# Mutating a minibinder against a PRC-barrel protein

The target, a PRC-barrel domain-containing protein from Actinomycetota, has this sequence: MRRLSEVAGTKVMSKASAQKMGKVERILLDVPPRRIVALQVGRDELVTWADVSGVGHDAVVVESEDRVRTATDAREERAMAGDFDWKHKLVLSDRGNELGEVVELEFDEVTGDLEAVQTTEGTVDAGRLHALGPYCLVVRHQDGTELPG

The starting binder, a 94-residue minibinder, has this sequence: NRVKRLQNLQIIILTIISMVDKEILKEYLKLKKELGIKGEFSGKLSKEEEKELLKQVKLLKKLFKKVAKKKPEYKEMAEEMEEEIEELEEEVES

Folding the sequences together gives this model.
Amino acid sequence: MRRLSEVAGTKVMSKASAQKMGKVERILLDVPPRRIVALQVGRDELVTWADVSGVGHDAVVVESEDRVRTATDAREERAMAGDFDWKHKLVLSDRGNELGEVVELEFDEVTGDLEAVQTTEGTVDAGRLHALGPYCLVVRHQDGTELPG
Amino acid sequence: NRVKRLQNLQIIILTIISMVDKEILKEYLKLKKELGIKGEFSGKLSKEEEKELLKQVKLLKKLFKKVAKKKPEYKEMAEEMEEEIEELEEEVES
Repeated sequence: MRRLSEVAGTKVMSKASAQKMGKVERILLDVPPRRIVALQVGRDELVTWADVSGVGHDAVVVESEDRVRTATDAREERAMAGDFDWKHKLVLSDRGNELGEVVELEFDEVTGDLEAVQTTEGTVDAGRLHALGPYCLVVRHQDGTELPG
Repeated sequence: NRVKRLQNLQIIILTIISMVDKEILKEYLKLKKELGIKGEFSGKLSKEEEKELLKQVKLLKKLFKKVAKKKPEYKEMAEEMEEEIEELEEEVES
């Protein structure tokens, strides 16, 4: 388990050439599927998670420089523009209750799956994440904490 | 189950509004606070709580119609939701 803040800004290394390619400019998330889907490694450049060989303490390793591409759809274009950035995003339950703002996301560094969201008002398990949009992160109401029956 | 249908409508409409229109989302959150609507309910709902849930869903429907005016791809969904909400309103009142 790693924190997104620990990966942001780290260097990106090519496995194929053993050369530095740049740095993690932005971590691209989506909900669903509740995981890291890509890393932005340059102004207009991204690498999908499938081509990430590993997330180390000091560097992110990608398969090779030729796996770098530009955005291919509107969602990716908006993501690279920062529309779906996680930091300070309003957290809203699907019942309309405000649950604070995102402070941190925790993820599995092997799979890229999100595991938990730390908010200003507490921890939200990633299983509750419903949708990530430009204005808020929507989470499902947690039935087990408020339903005695 | 009437309550579950209302809650599903609430989830769907709120999610769409929150994804497509920041100003309408802000309007919803502001109106919810001004009307004293408490938001989440747990367990079996009393008759009064069911009416409050219906009130929230009707507010969301009204705001969703504003979204549908701007984005035609939501027009059919808004019409179907209006019909379902009218049906559920009659059930709550009877």

The site on the target includes strand residues Leu90, Leu92, His130 to Gly133 and Val138, a loop from Asp94 to Glu98, and another from Pro134 to Cys136. The binder meets it mainly with helices 1 and 2.

All structures and outcomes here are computer predictions, not measurements. Every mutation is in the binder, and each mutant is compared with the template, the best design up to that point.

## L25Y

If we swap in L25Y, does the binder hold the target any differently?

Result: Yes, it is predicted to lose hold. Leu25, on binder helix 2, only grazes the target's Leu92, Tyr135 and Cys136. With tyrosine the model finds no reliable pose, perhaps because the larger, polar-tipped ring does not fit this mostly hydrophobic spot. Leu25 stays.

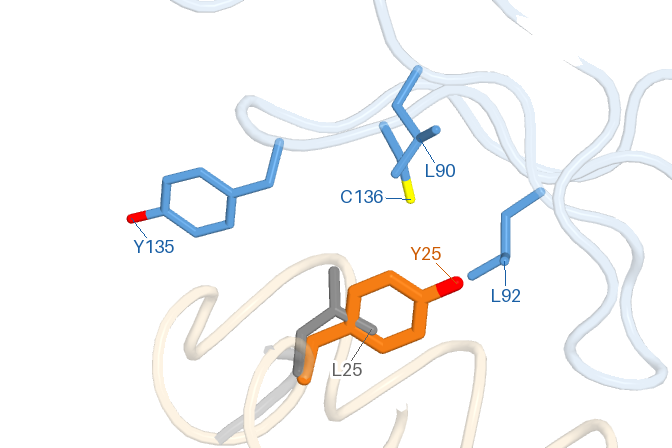
L25Y laid onto the template's pose near target Leu90, Leu92, Tyr135 and Cys136, with the old side chain gray, the new one orange and target residues blue. In every panel, a dashed line is a polar contact in that particular model; the text goes by what most predictions agree on, which may be fewer bonds.

## V20F

Does V20F weaken the interaction?

Result: Yes, the predicted interaction weakens. Val20, on helix 1, just brushes the target's Tyr135, and the phenylalanine mutant cannot be placed with confidence. So faint a contact explains little, though the ring might disturb the binder's own packing. Val20 stays.

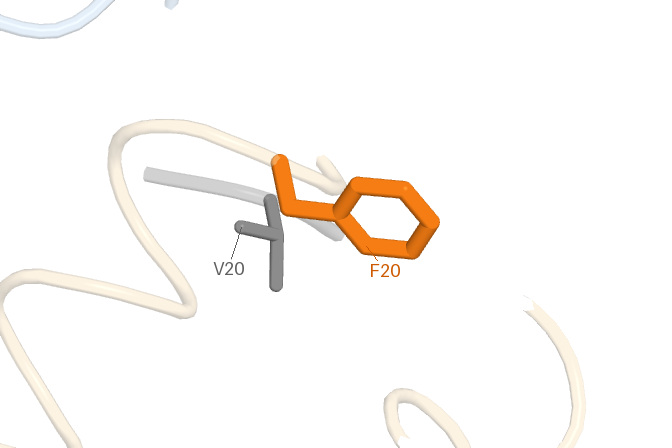
Close-up of V20F, with no target residue near enough to be drawn.

## M19V

Does M19V strengthen the binder's hold?

Result: No, predicted binding gets weaker. Met19, on helix 1, rests against the target's Gly133, whereas valine leaves the pose uncertain. Short, branched and less suited to helices, valine may be unable to reach the backbone that glycine exposes. The mutation is dropped.

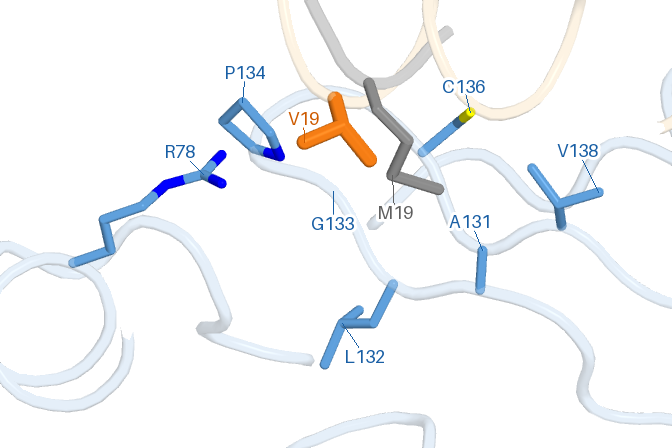
M19V near target Arg78, Ala131 to Pro134, Cys136 and Val138.

## S42K

Does S42K reduce affinity for the target?

Result: No, predicted affinity seems steady. Neither serine nor lysine at this binder loop position keeps a lasting contact with the target, so the added charge apparently finds no partner. Ser42 stays.

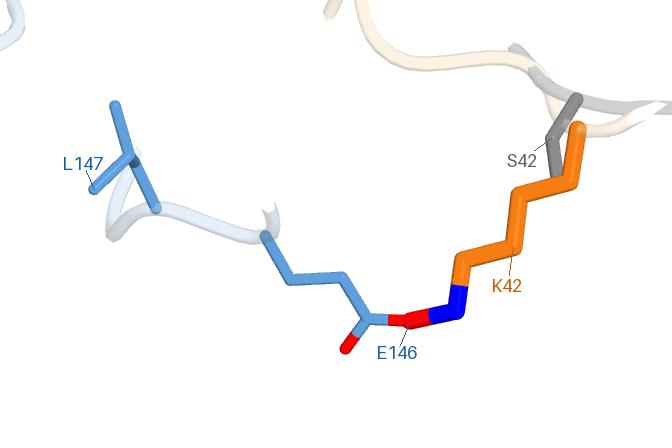
S42K near target Glu146 and Leu147.

## K32R

With K32R swapped in, does the binder's hold change?

Result: Yes, it is predicted to hold on better. Lys32, on helix 2, lies against the target's Gly96 and hydrogen-bonds to its backbone and to Asn97. Arginine keeps all this and adds a hydrogen bond to the backbone of Arg95. Its broad guanidinium group can donate in several directions, which probably suits this loop's carbonyl oxygens. K32R enters the template.

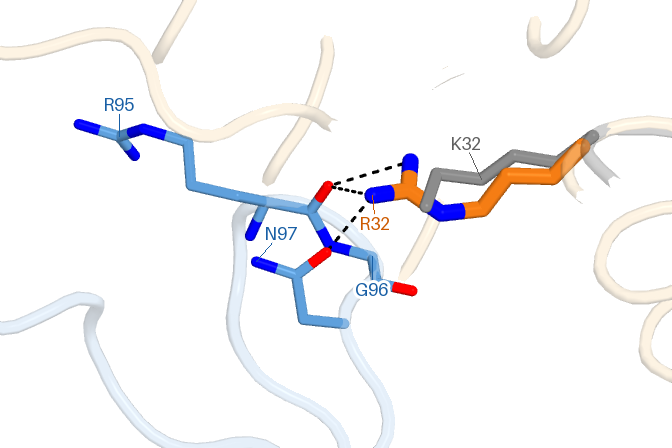
K32R beside target Arg95, Gly96 and Asn97.

## M19Q

Does M19Q weaken the interaction?

Result: No, the modelled interaction tightens. In the current template, Met19 only skims the target's Arg75, Arg78 and Gly133 to Tyr135. Glutamine is similarly loose, near Arg78 and Ala131 to Tyr135, so no firm contact explains the gain. Unlike valine, it keeps methionine's reach, and its amide may better suit a patch bordered by backbone and arginine. M19Q is carried forward.

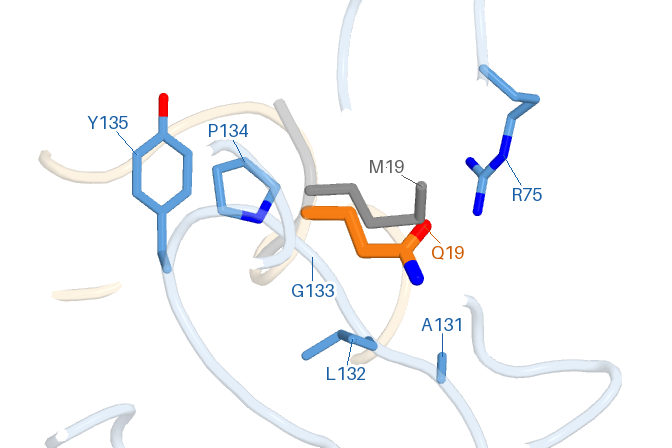
M19Q near target Arg75 and Ala131 to Tyr135.

## K22L + E40M

Does K22L + E40M strengthen the binder's hold?

Result: No, binding is computed to weaken. On helix 2, leucine leans on the target's Tyr135 as Lys22 does. In the binder's loop, Glu40 sits against target Leu147, while methionine merely grazes Glu146. Losing that packing, or lysine's charge beside an aromatic ring, could be responsible, but the pair cannot be separated. Neither is kept.

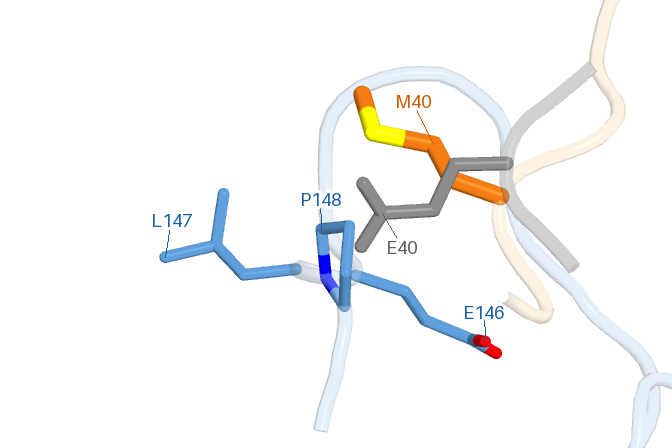
E40M near target Glu146, Leu147 and Pro148.

## V20M + K22R

Does V20M + K22R reduce affinity?

Result: Yes, predicted affinity falls sharply. Methionine brushes the target's Tyr135 as Val20 does, and arginine packs against it as Lys22 does, so the contacts do not account for the drop. Both larger residues tried at position 20 appear in poorer mutants, hinting at limited room, but K22R could also be the cause. Both are dropped.

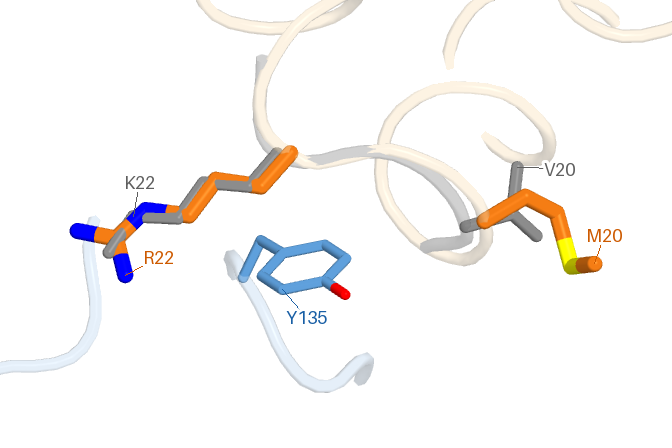
V20M + K22R near target Tyr135.

## E40D

If we swap in E40D, does the binder hold on any differently?

Result: Not really; the prediction is much as before. The shorter aspartate keeps the negative charge but trades packing against the target's Leu147 for glancing contacts with Asn97, His141 and Glu146. That packing therefore seems dispensable. Glu40 stays.

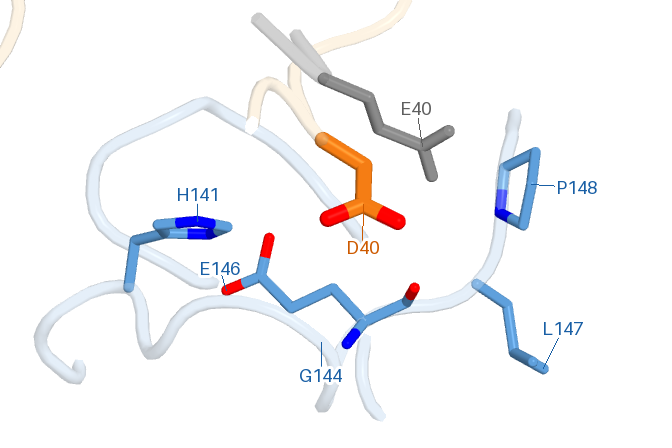
E40D near target His141, Gly144 and Glu146 to Pro148.

## T15A + E40Q

Does T15A + E40Q weaken the interaction?

Result: Yes, the predicted interaction is far weaker. In the template, Thr15 on helix 1 meets the target's His130, and Glu40 meets Leu147. The mutant has no dependable pose. Since E40D is tolerated, trimming threonine away from His130 is a plausible cause, but glutamine also removes a charge that aspartate retains. Neither is kept.

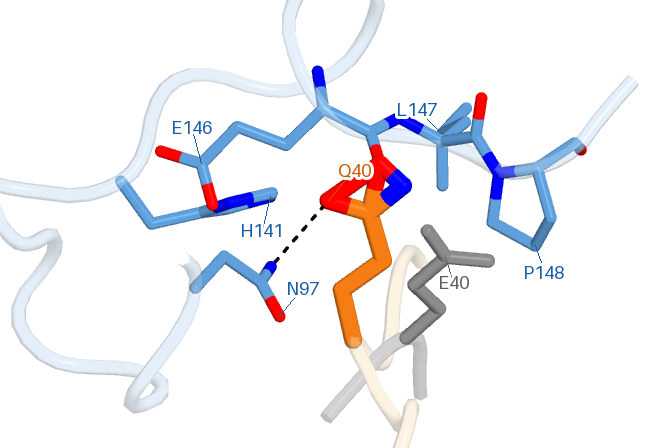
E40Q near target Asn97, His141 and Glu146 to Pro148.

## L14I

Does L14I strengthen the binder's hold?

Result: Yes, it strengthens predicted binding. Leu14, on helix 1, lies against the target's Leu92 and Asp94, while isoleucine lies against Asp94 and Arg95. The two are equal in size and both hydrophobic, so the gain probably comes from shape, with the earlier branch fitting this loop better. L14I joins the template.

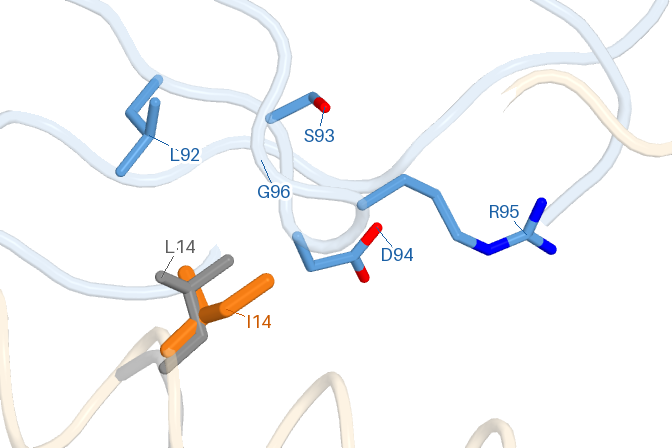
L14I beside target Leu92 to Gly96.

## I14A + R32L

Does I14A + R32L reduce affinity?

Result: Yes, computed affinity drops steeply, and the binder's placement becomes uncertain. Alanine removes most of the side chain that covers the target's Asp94 and Arg95. Leucine cannot make Arg32's hydrogen bonds to Arg95, Gly96 and Asn97. Both likely loosen the grip on the same loop, in unknown proportions. Ile14 and Arg32 stay.

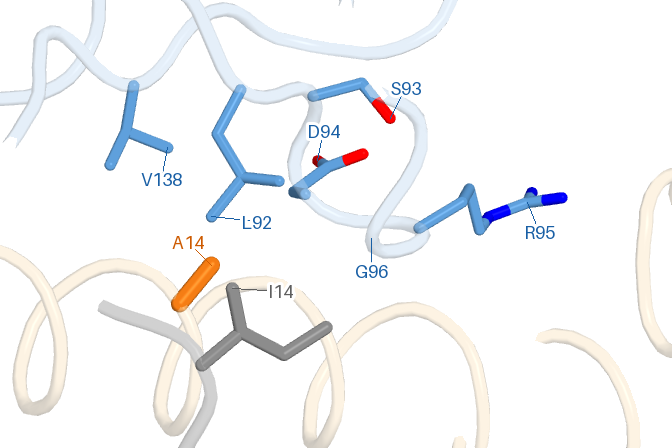
I14A near target Leu92 to Gly96 and Val138.

## Q7N

With Q7N swapped in, does the binder's hold change?

Result: Not really; the modelled hold is about the same. Gln7, early in helix 1, makes only a passing contact with the target's Arg95, as does asparagine. Shortening a neutral amide seems to matter little here. The template is unchanged.

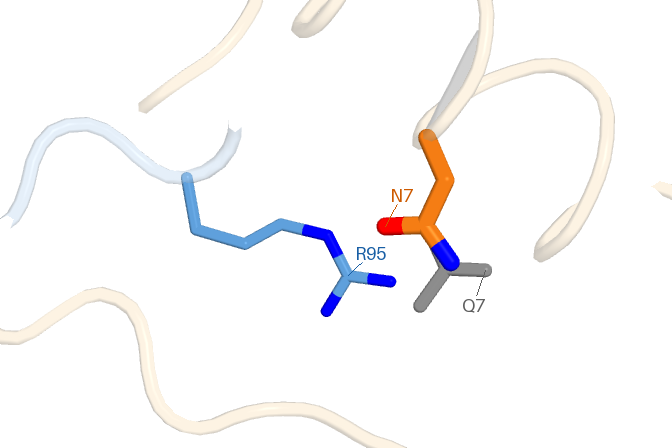
Q7N near target Arg95.

## Q7D + I11K

Does Q7D + I11K weaken the interaction?

Result: No, the interaction is predicted to tighten. Asp7 forms a salt bridge with the target's Arg95, which Gln7 only brushes. One turn along helix 1, lysine packs against target Asp94 as Ile11 does, now bringing a complementary charge. Elsewhere, binder Gln56 gains a hydrogen bond to Arg95's backbone, and Glu40 loses its packing on Leu147. The unchanged outcome with similarly sized asparagine suggests that charge matters at position 7, but neither mutation is tested alone. Both are carried forward.

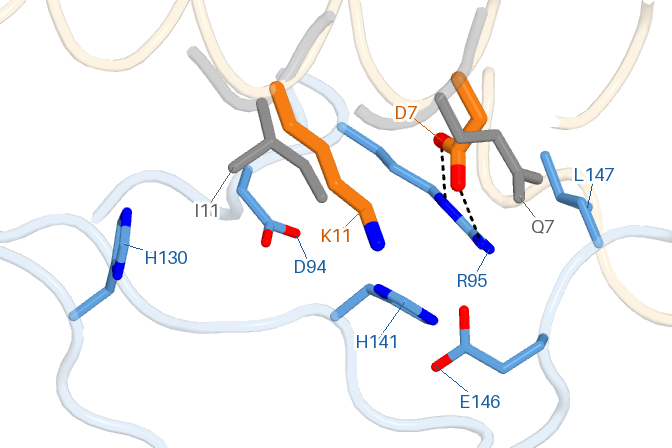
Q7D + I11K with target Asp94, Arg95, His130, His141, Glu146 and Leu147.

## S18A

Does S18A strengthen the binder's hold?

Result: No, predicted binding stays roughly where it was. Serine and alanine at this helix 1 position both lightly touch the target's Leu92, Tyr135, Cys136 and Val138, so the hydroxyl seems to add little. Binder Ile14, which reaches Leu92 in the current template, loses that contact without evident cost. Ser18 stays.

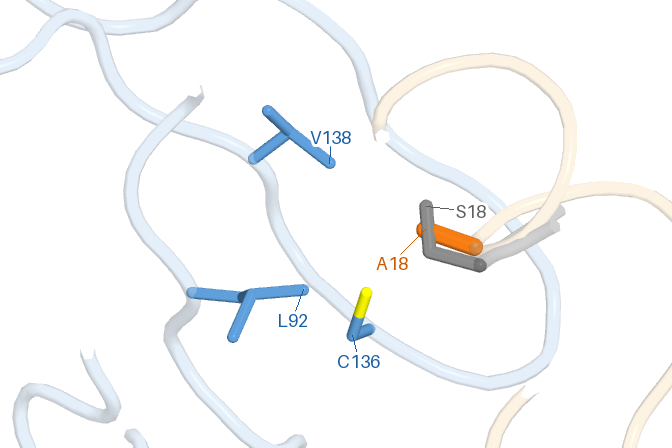
S18A near target Leu92, Cys136 and Val138.

## The best design

The best design combines Q7D + I11K + L14I + M19Q + K32R. Its predicted binding is far better than the starting binder's, and its interface is modelled with confidence.

Its sequence is: NRVKRLDNLQKIIITIISQVDKEILKEYLKLRKELGIKGEFSGKLSKEEEKELLKQVKLLKKLFKKVAKKKPEYKEMAEEMEEEIEELEEEVES

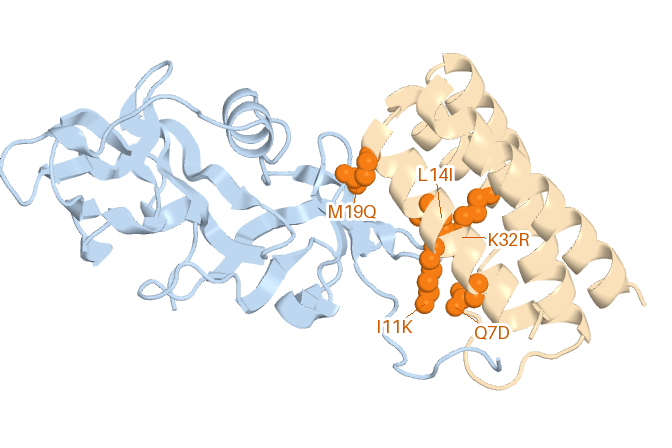
The whole final complex, with the target pale blue, the binder pale orange and the side chains that differ from the start as orange spheres.

## What this target wants from a binder

The predictions favor surrounding the target's Asp94 to Glu98 loop, especially Arg95. That means a broad hydrogen-bond donor, arginine, at binder position 32 and a branched hydrophobe, isoleucine, at 14. An acid at 7 and a lysine at 11 are favored as a pair. The binder's Gln10, Phe41 and Gln56 also engage Arg95, while its Tyr28 and Leu29 cover Gly96 and Glu98, though none of these is varied.

Beyond that loop, the predictions support keeping binder Thr15 against target His130 and binder Lys22 against target Tyr135, although both are changed only in double mutants. Position 19 does best with long, polar glutamine. The modest changes at 18 and 40, and lysine at 42, make little difference on their own.

The predictions disfavor aromatic bulk at 20 or 25, valine at 19, and stripping away the packing at 14 together with the hydrogen bonds at 32.